Biochemist: Which surface does this 66-residue minibinder cover on the ribosome association toxin RatA from Cardiobacteriaceae?

The target sequence is: MPQIHKTKKLPFSAVQMFDLVADVERYPEFLPWCAAAKLVKRDEQEIIGTLTAEKGGFKKSFTTRNRYHYPDWMDIALVNGPFKHLSGRWDFIEQPNGGCEVKYQMRFEVPFLLVPILGGLMDYMANTMVDAFAERAKKIYGTH

The starting binder is: MSEGERRREREEPQRYLRDLVTFFSIFLRAIQERAAQGRPLASPEEPAEDERLYQRLRAAYEEALQ

Structure prediction before any mutation:
């Protein structure tokens, strides 16, 4: 099963980065593919949100179930959507001097012959997701 | 066999592939549009047009079924 791993060190706390990722209702403000977000459920164990991707006359909605341990990690599962068994994971690792290391992982199942094509697309998507949240953090919490 | 069951059996491989292409087409278009404005998020690649991506994915999927 293909896995994609990305990491980035940022000058923001694990709490700041977790809160940014967990605030799914704000995703349309800064994720270029995201046209809408609706919070379905939030409690101390999980966040469930329905996101709508839209661009160029194409539209697709999907629902994620995000289990978490504040502020250290969040596990992302698709309740419904275009991928069979797609899952993701954020880890926020506090660093000694006040920043954090943000790790993003993705796993997906696709037919074997599709793996080379989709692996590259997933890698590109993981990079752009990490960069989008890093850019948002700089705007919300300050520039470094 | 119910109408829903026949529809699912007939449509499942095509819907799965269409959903994959649709999702990635939206994502790639949005990221490329931003890159064309001079603010790339990651190392931008030439975005596949929706039809070329779909044709590549469909061809690979059909080969896997052989």
């Amino acid at each position: 099963m293909p896995q994609i791993h990305k990491t980035k060190k940022l000058p923001f706390s694990a709490v700041q980065m977790f809160d940014l990722v967990a605030d799914v209702e704000r995703y349309p403000e800064f994720l270029p593919w995201c046209a809408a977000a609706k919070l379905v459920k939030r409690d101390e164990q999980e966040i469930i949100g329905t996101l709508t991707a839209e661009k160029g006359g194409f539209k697709k909605s999907f629902t994620t179930r995000n289990r978490y341990h504040y502020p250290d990690w969040m596990d992302i599962a698709l309740v419904n959507g275009p991928f069979k068994h797609l899952s993701g994971r954020w880890d926020f690792i506090e660093q000694p001097n006040g920043g954090c290391e943000v790790k993003y992982q993705m796993r997906f199942e696709v037919p074997f012959l599709l793996v080379p094509i989709l692996g590259g697309l997933m890698d590109y998507m993981a990079n752009t997701m990490v960069d989008a949240f890093a850019e948002r953090a700089k705007k919300i919490y300050g520039t470094h | 066999m119910s109408e829903g069951e026949r529809r699912r059996e007939r449509e499942e491989p095509q819907r799965y592939l269409r959903d994959l292409v649709t999702f990635f087409s939206i994502f790639l278009r949005a990221i490329q549009e931003r890159a064309a404005q001079g603010r790339p998020l990651a190392s931008p690649e030439e975005p596949a047009e929706d039809e070329r991506l779909y044709q590549r994915l469909r061809a690979a999927y059909e080969e896997a079924l052989q």

Structural biologist: A largely hydrophobic patch, including the target's Trp33, Phe83 and helical residues from Ile117 to Ala132, bordered by Lys55, Lys60 and Glu135. Every structure and binding verdict here comes from computation, not experiment. Each candidate is compared with the reference, the best design so far.

Biochemist: The binder's Phe23 touches target Phe62, Pro82, Phe83 and Met125, and its loop residue Leu41 touches Pro32, Thr128 and Ala132. Does F23Q/L41E improve affinity?

Structural biologist: No, predicted affinity drops sharply, and no reliable pose emerges. Polar side chains probably suit these hydrophobic contacts poorly, though neither substitution can be blamed individually.

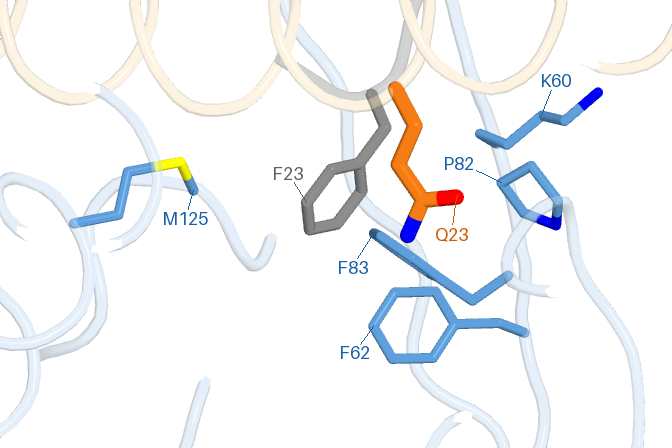
F23Q, old side chain gray and new orange, with target Phe62, Phe83 and Met125 in blue. The close-ups each come from a single predicted structure, whose polar contacts are dashed; the discussion ignores those that don't recur across predictions.

Biochemist: In the binder's second helix, Leu57 meets target Ile117 and Leu118. Does L41Q/L57V help or hurt?

Structural biologist: It hurts predicted binding and leaves the pose uncertain. Polarity at 41, shorter reach at 57, or both could cost packing.

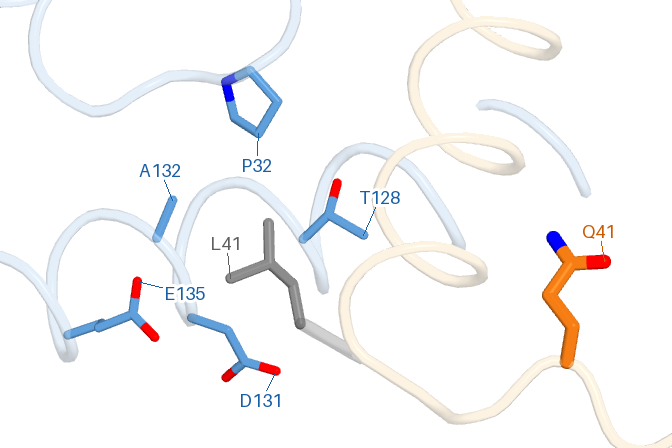
L41Q, overlaid on the reference pose, near target Pro32, Thr128 and Ala132.

Biochemist: Pro47, in that same helix, has no stable target contact. Does P47A strengthen, weaken or preserve binding?

Structural biologist: It strengthens it greatly, by this estimate, and becomes the reference. Ala47 only grazes target Tyr124, so the likely benefit is removing proline, which cannot donate a helical backbone hydrogen bond.

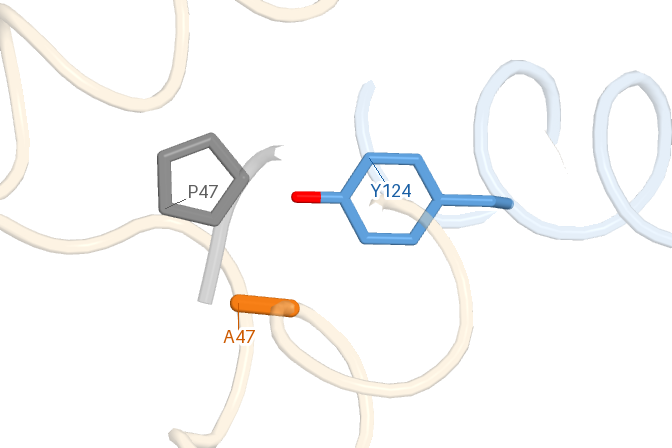
P47A near target Tyr124, with the old binder overlaid on the new pose.

Biochemist: The binder's Tyr54 just brushes target Leu121. Does Y54L improve affinity?

Structural biologist: No, predicted affinity is steady, so the reference stays. Leucine makes equally light contact, suggesting the ring contributes little.

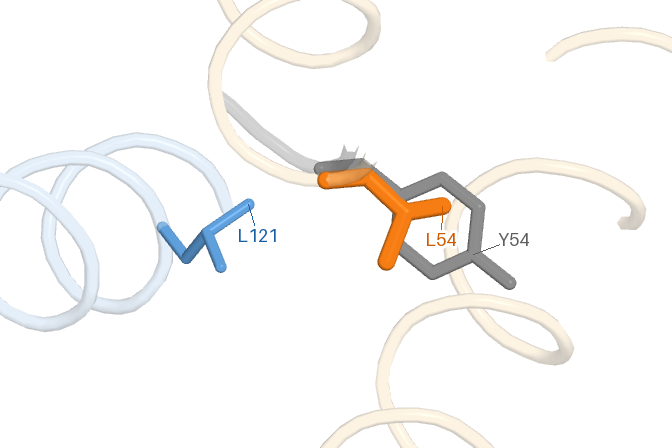
Y54L beside target Leu121.

Biochemist: In the binder's first helix, Asp19 touches target Pro82 and forms a salt bridge with Lys60, while Ala30 sits against Pro32, Trp33 and Lys55. Does D19Q/A30D help or hurt?

Structural biologist: It hurts badly in the prediction, with no dependable placement. Losing the salt bridge or burying a carboxylate beside target Trp33 could each be responsible.

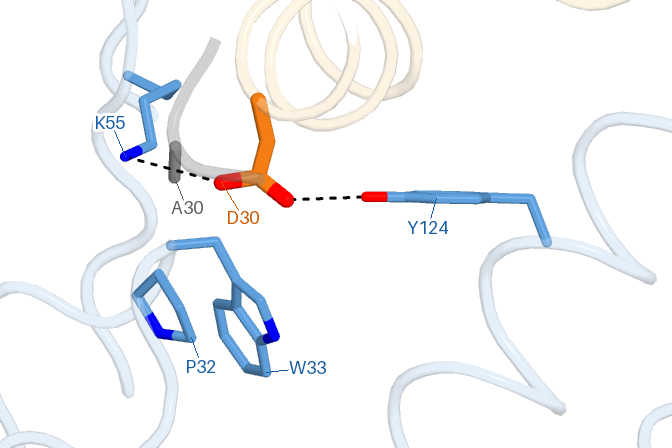
A30D among target Pro32, Trp33 and Lys55.

Biochemist: Asp50, in the binder's second helix, lies against target Tyr124. What is your estimate for D50A?

Structural biologist: Binding strengthens, by this estimate, and this candidate becomes the reference. Alanine keeps the contact, probably sparing the cost of dehydrating a charge against the ring while also favoring the helix.

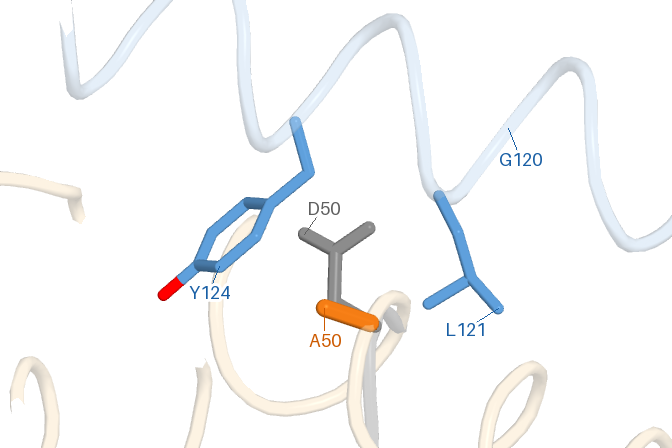
D50A near target Gly120, Leu121 and Tyr124.

Biochemist: The binder's Ile31 lightly touches target Pro32, Tyr124 and Thr128. Does I31L improve affinity?

Structural biologist: No, computed affinity holds steady. Leucine settles more closely against Tyr124 and Thr128, but these similar hydrophobic side chains seem interchangeable here. Ile31 stays.

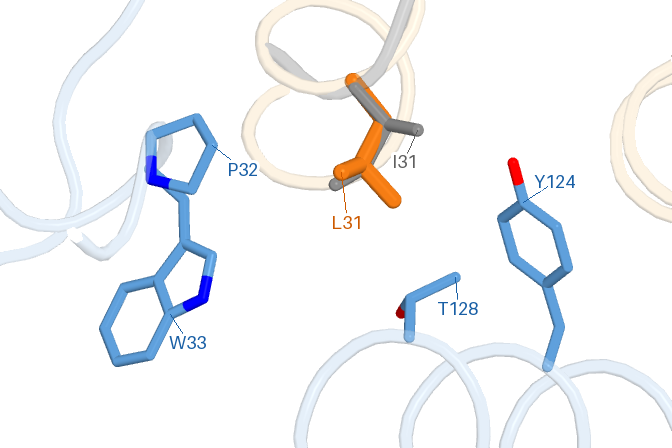
I31L with target Pro32, Tyr124 and Thr128.

Biochemist: The binder's Phe23 now contacts target Pro82, Phe83 and Met125, and its second-helix Arg56 contacts Ile117. Does F23W/R56H help or hurt?

Structural biologist: Neither, as modelled, so the pair is set aside. Trp23 reaches target Lys60 and Phe62 but leaves Met125, perhaps an even trade, while His56 retains Ile117.

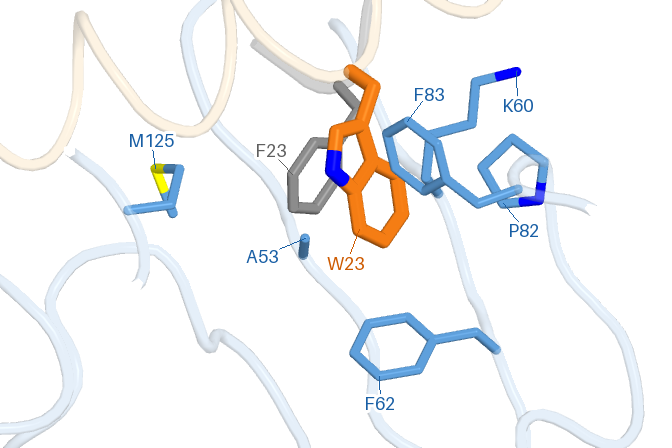
F23W among target Lys60, Phe62, Phe83 and Met125.

Biochemist: Ser25, in the binder's first helix, skims target Phe58. Does S25L/R56M strengthen, weaken or preserve binding?

Structural biologist: It preserves it, by this estimate, and the reference stands. Leu25 rests on Phe58 and Met56 on target Ile117, which the binder's Leu57 no longer touches. Those changes may cancel.

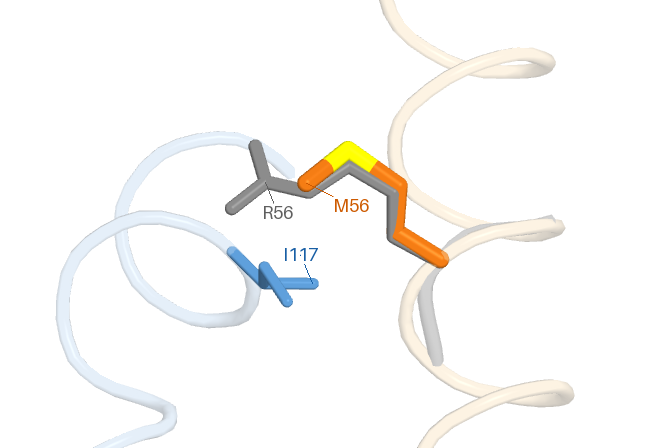
R56M beside target Ile117.

Biochemist: Pro13, in the binder's first helix, has no lasting target contact, and Tyr54 still brushes target Leu121. Does P13Y/Y54L improve affinity?

Structural biologist: Yes, predicted affinity improves, and both substitutions enter the reference. Tyr13 packs against target Leu114, while Leu54 stays marginal. Since Y54L alone is neutral in an earlier reference, P13Y probably supplies the gain, through added packing, a more regular helix, or both.

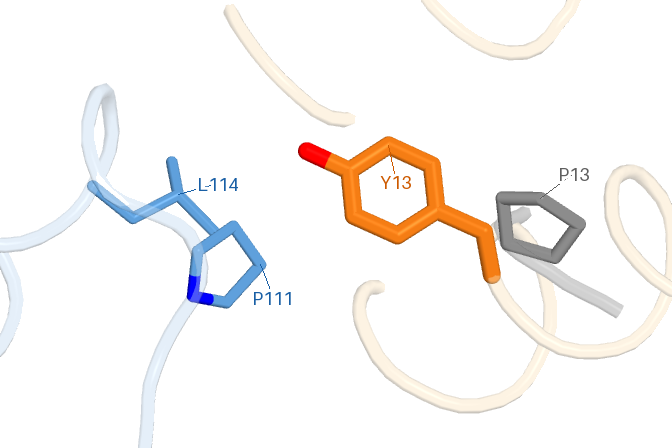
P13Y near target Pro111 and Leu114.

Biochemist: The binder's Leu28 leans on target Tyr124. Does L28I help or hurt?

Structural biologist: Neither, in the prediction, so Leu28 stays. Isoleucine meets the same ring, presumably offering comparable hydrophobic surface.

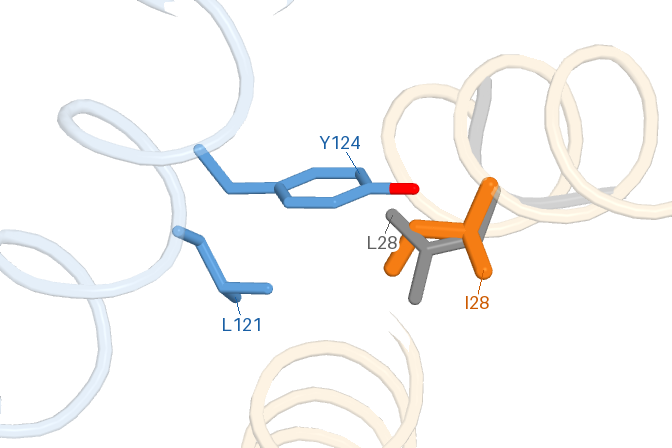
L28I with target Leu121 and Tyr124.

Biochemist: The binder's Glu33 forms a salt bridge with target Lys55. What do you expect from E33D?

Structural biologist: Binding is preserved, by this estimate, and Glu33 stays. Aspartate still makes the bridge, so the shorter reach appears sufficient.

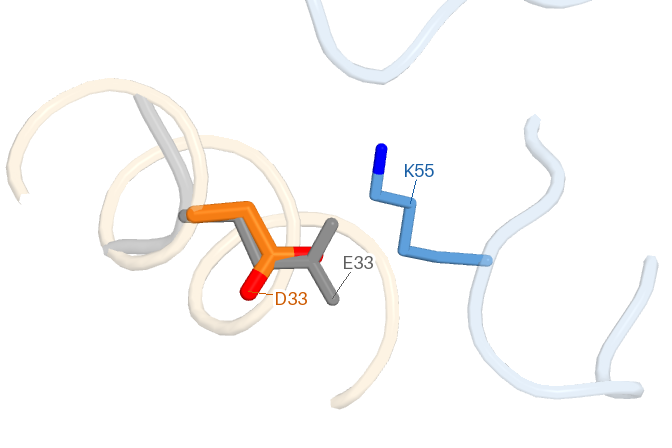
E33D beside target Lys55.

Biochemist: The binder's Phe23 now meets target Ala53, Phe62, Phe83 and Met125, and its Ala30 still meets Pro32, Trp33 and Lys55. Does F23V/A30W improve affinity?

Structural biologist: No, predicted affinity drops. Val23 touches only target Lys60 and Phe83. Trp30 keeps alanine's partners and adds hydrogen bonds to the target backbone at Pro32 and Glu54. Lost packing at 23 may outweigh those bonds, or the bulk at 30 may itself be costly.

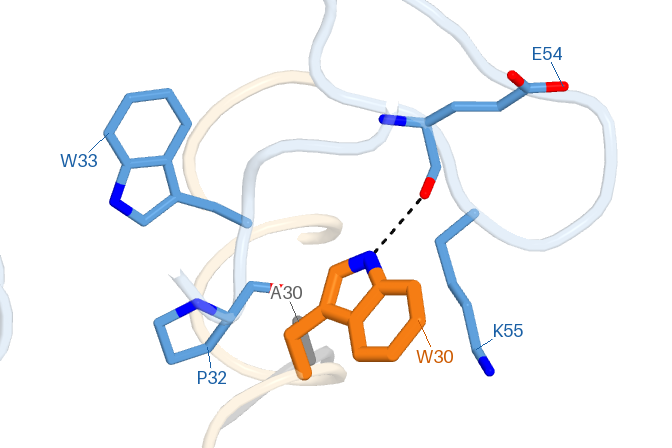
A30W among target Pro32, Trp33, Glu54 and Lys55.

Biochemist: The binder's Arg34 pairs its charge with target Glu135. Does R34A help or hurt?

Structural biologist: Neither, as computed, so the reference holds. Ala34 touches target Pro32, while the binder's Arg39 takes over the salt bridge and hydrogen-bonds to the backbone of target Phe30, which plausibly compensates.

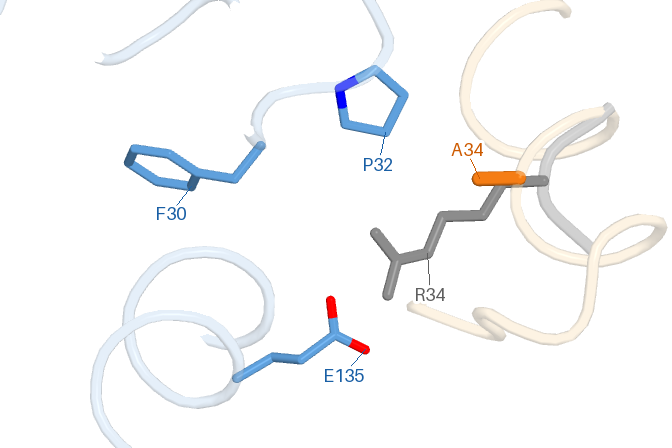
R34A near target Phe30, Pro32 and Glu135.

Biochemist: The binder's Phe23 has those same partners, and its Ala47 grazes target Tyr124. Does F23L/A47Y strengthen, weaken or preserve binding?

Structural biologist: It preserves it, by this estimate, and is not carried forward. Tyr47 also just grazes Tyr124, consistent with proline removal being what counts there. Leu23 retains only target Phe83, so the contacts do not readily explain the tolerance.

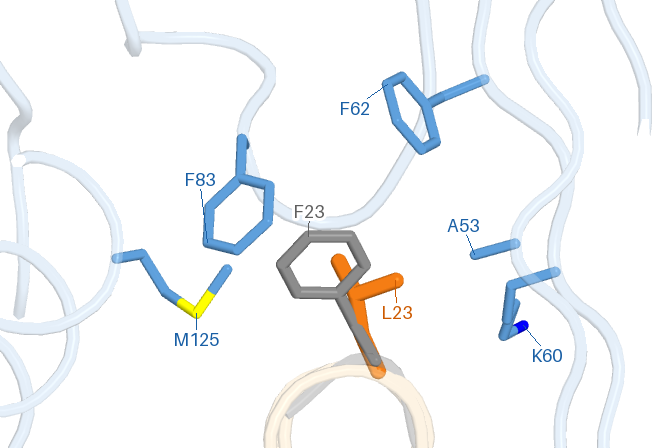
F23L with target Ala53, Phe62, Phe83 and Met125.

Biochemist: The binder's Tyr16 rests on target Pro82 and Pro111, and its Arg56 on Ile117. Does Y16L/R56Q improve affinity?

Structural biologist: No, modelled affinity is steady. Leu16 keeps Pro82 and Gln56 keeps Ile117, while the binder's Tyr13 picks up Pro111, possibly covering for the missing ring.

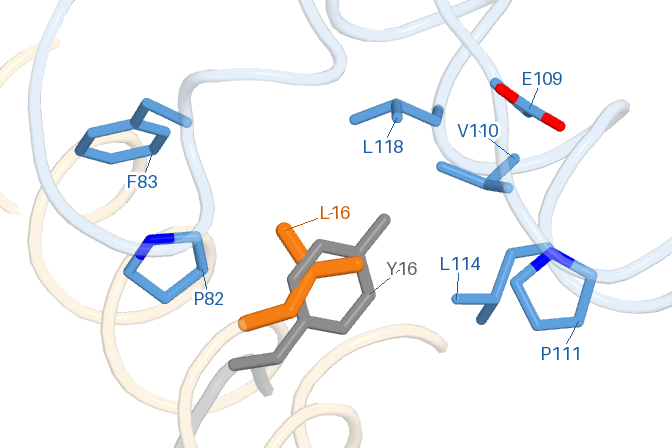
Y16L near target Pro82, Phe83 and Pro111.

Biochemist: Which design is best overall?

Structural biologist: The reference carrying P13Y/P47A/D50A/Y54L, predicted to bind far better than the start, with a confidently modelled interface.

Its sequence is: MSEGERRREREEYQRYLRDLVTFFSIFLRAIQERAAQGRPLASPEEAAEAERLLQRLRAAYEEALQ

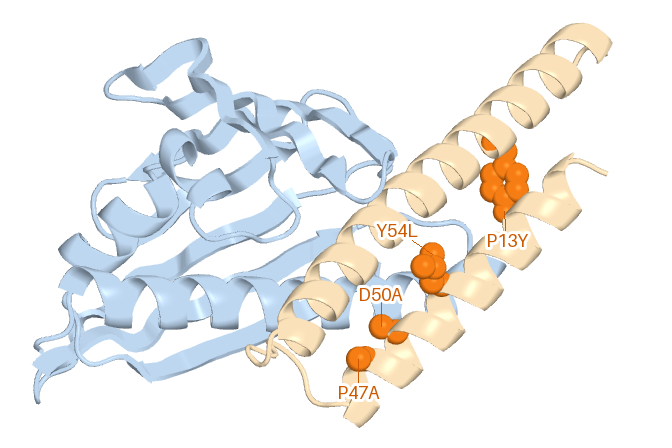
The final complex, target pale blue and binder pale orange, with side chains that differ from the start as orange spheres.

Biochemist: What does this target want from a binder?

Structural biologist: The predictions favor a hydrophobic first-helix face, with Leu20, Phe23, Phe24 and Phe27 covering the region around target Phe83 and Met125, and Ile26 against the strand residues near Phe58. The binder's Leu41 and Leu57 extend that packing, while acidic residues at 19 and 33 meet target Lys60 and Lys55. They also favor alanine at 50 against target Tyr124, a residue other than proline at 47, and probably tyrosine at 13.

Position 23 appears to accept phenylalanine, tryptophan or leucine, and 56 tolerates varied side chains. The predictions argue against glutamine or valine at 23, polar residues at 41, charge or bulk at 30, neutralizing 19 and shortening 57, although each of those warnings rests on paired substitutions.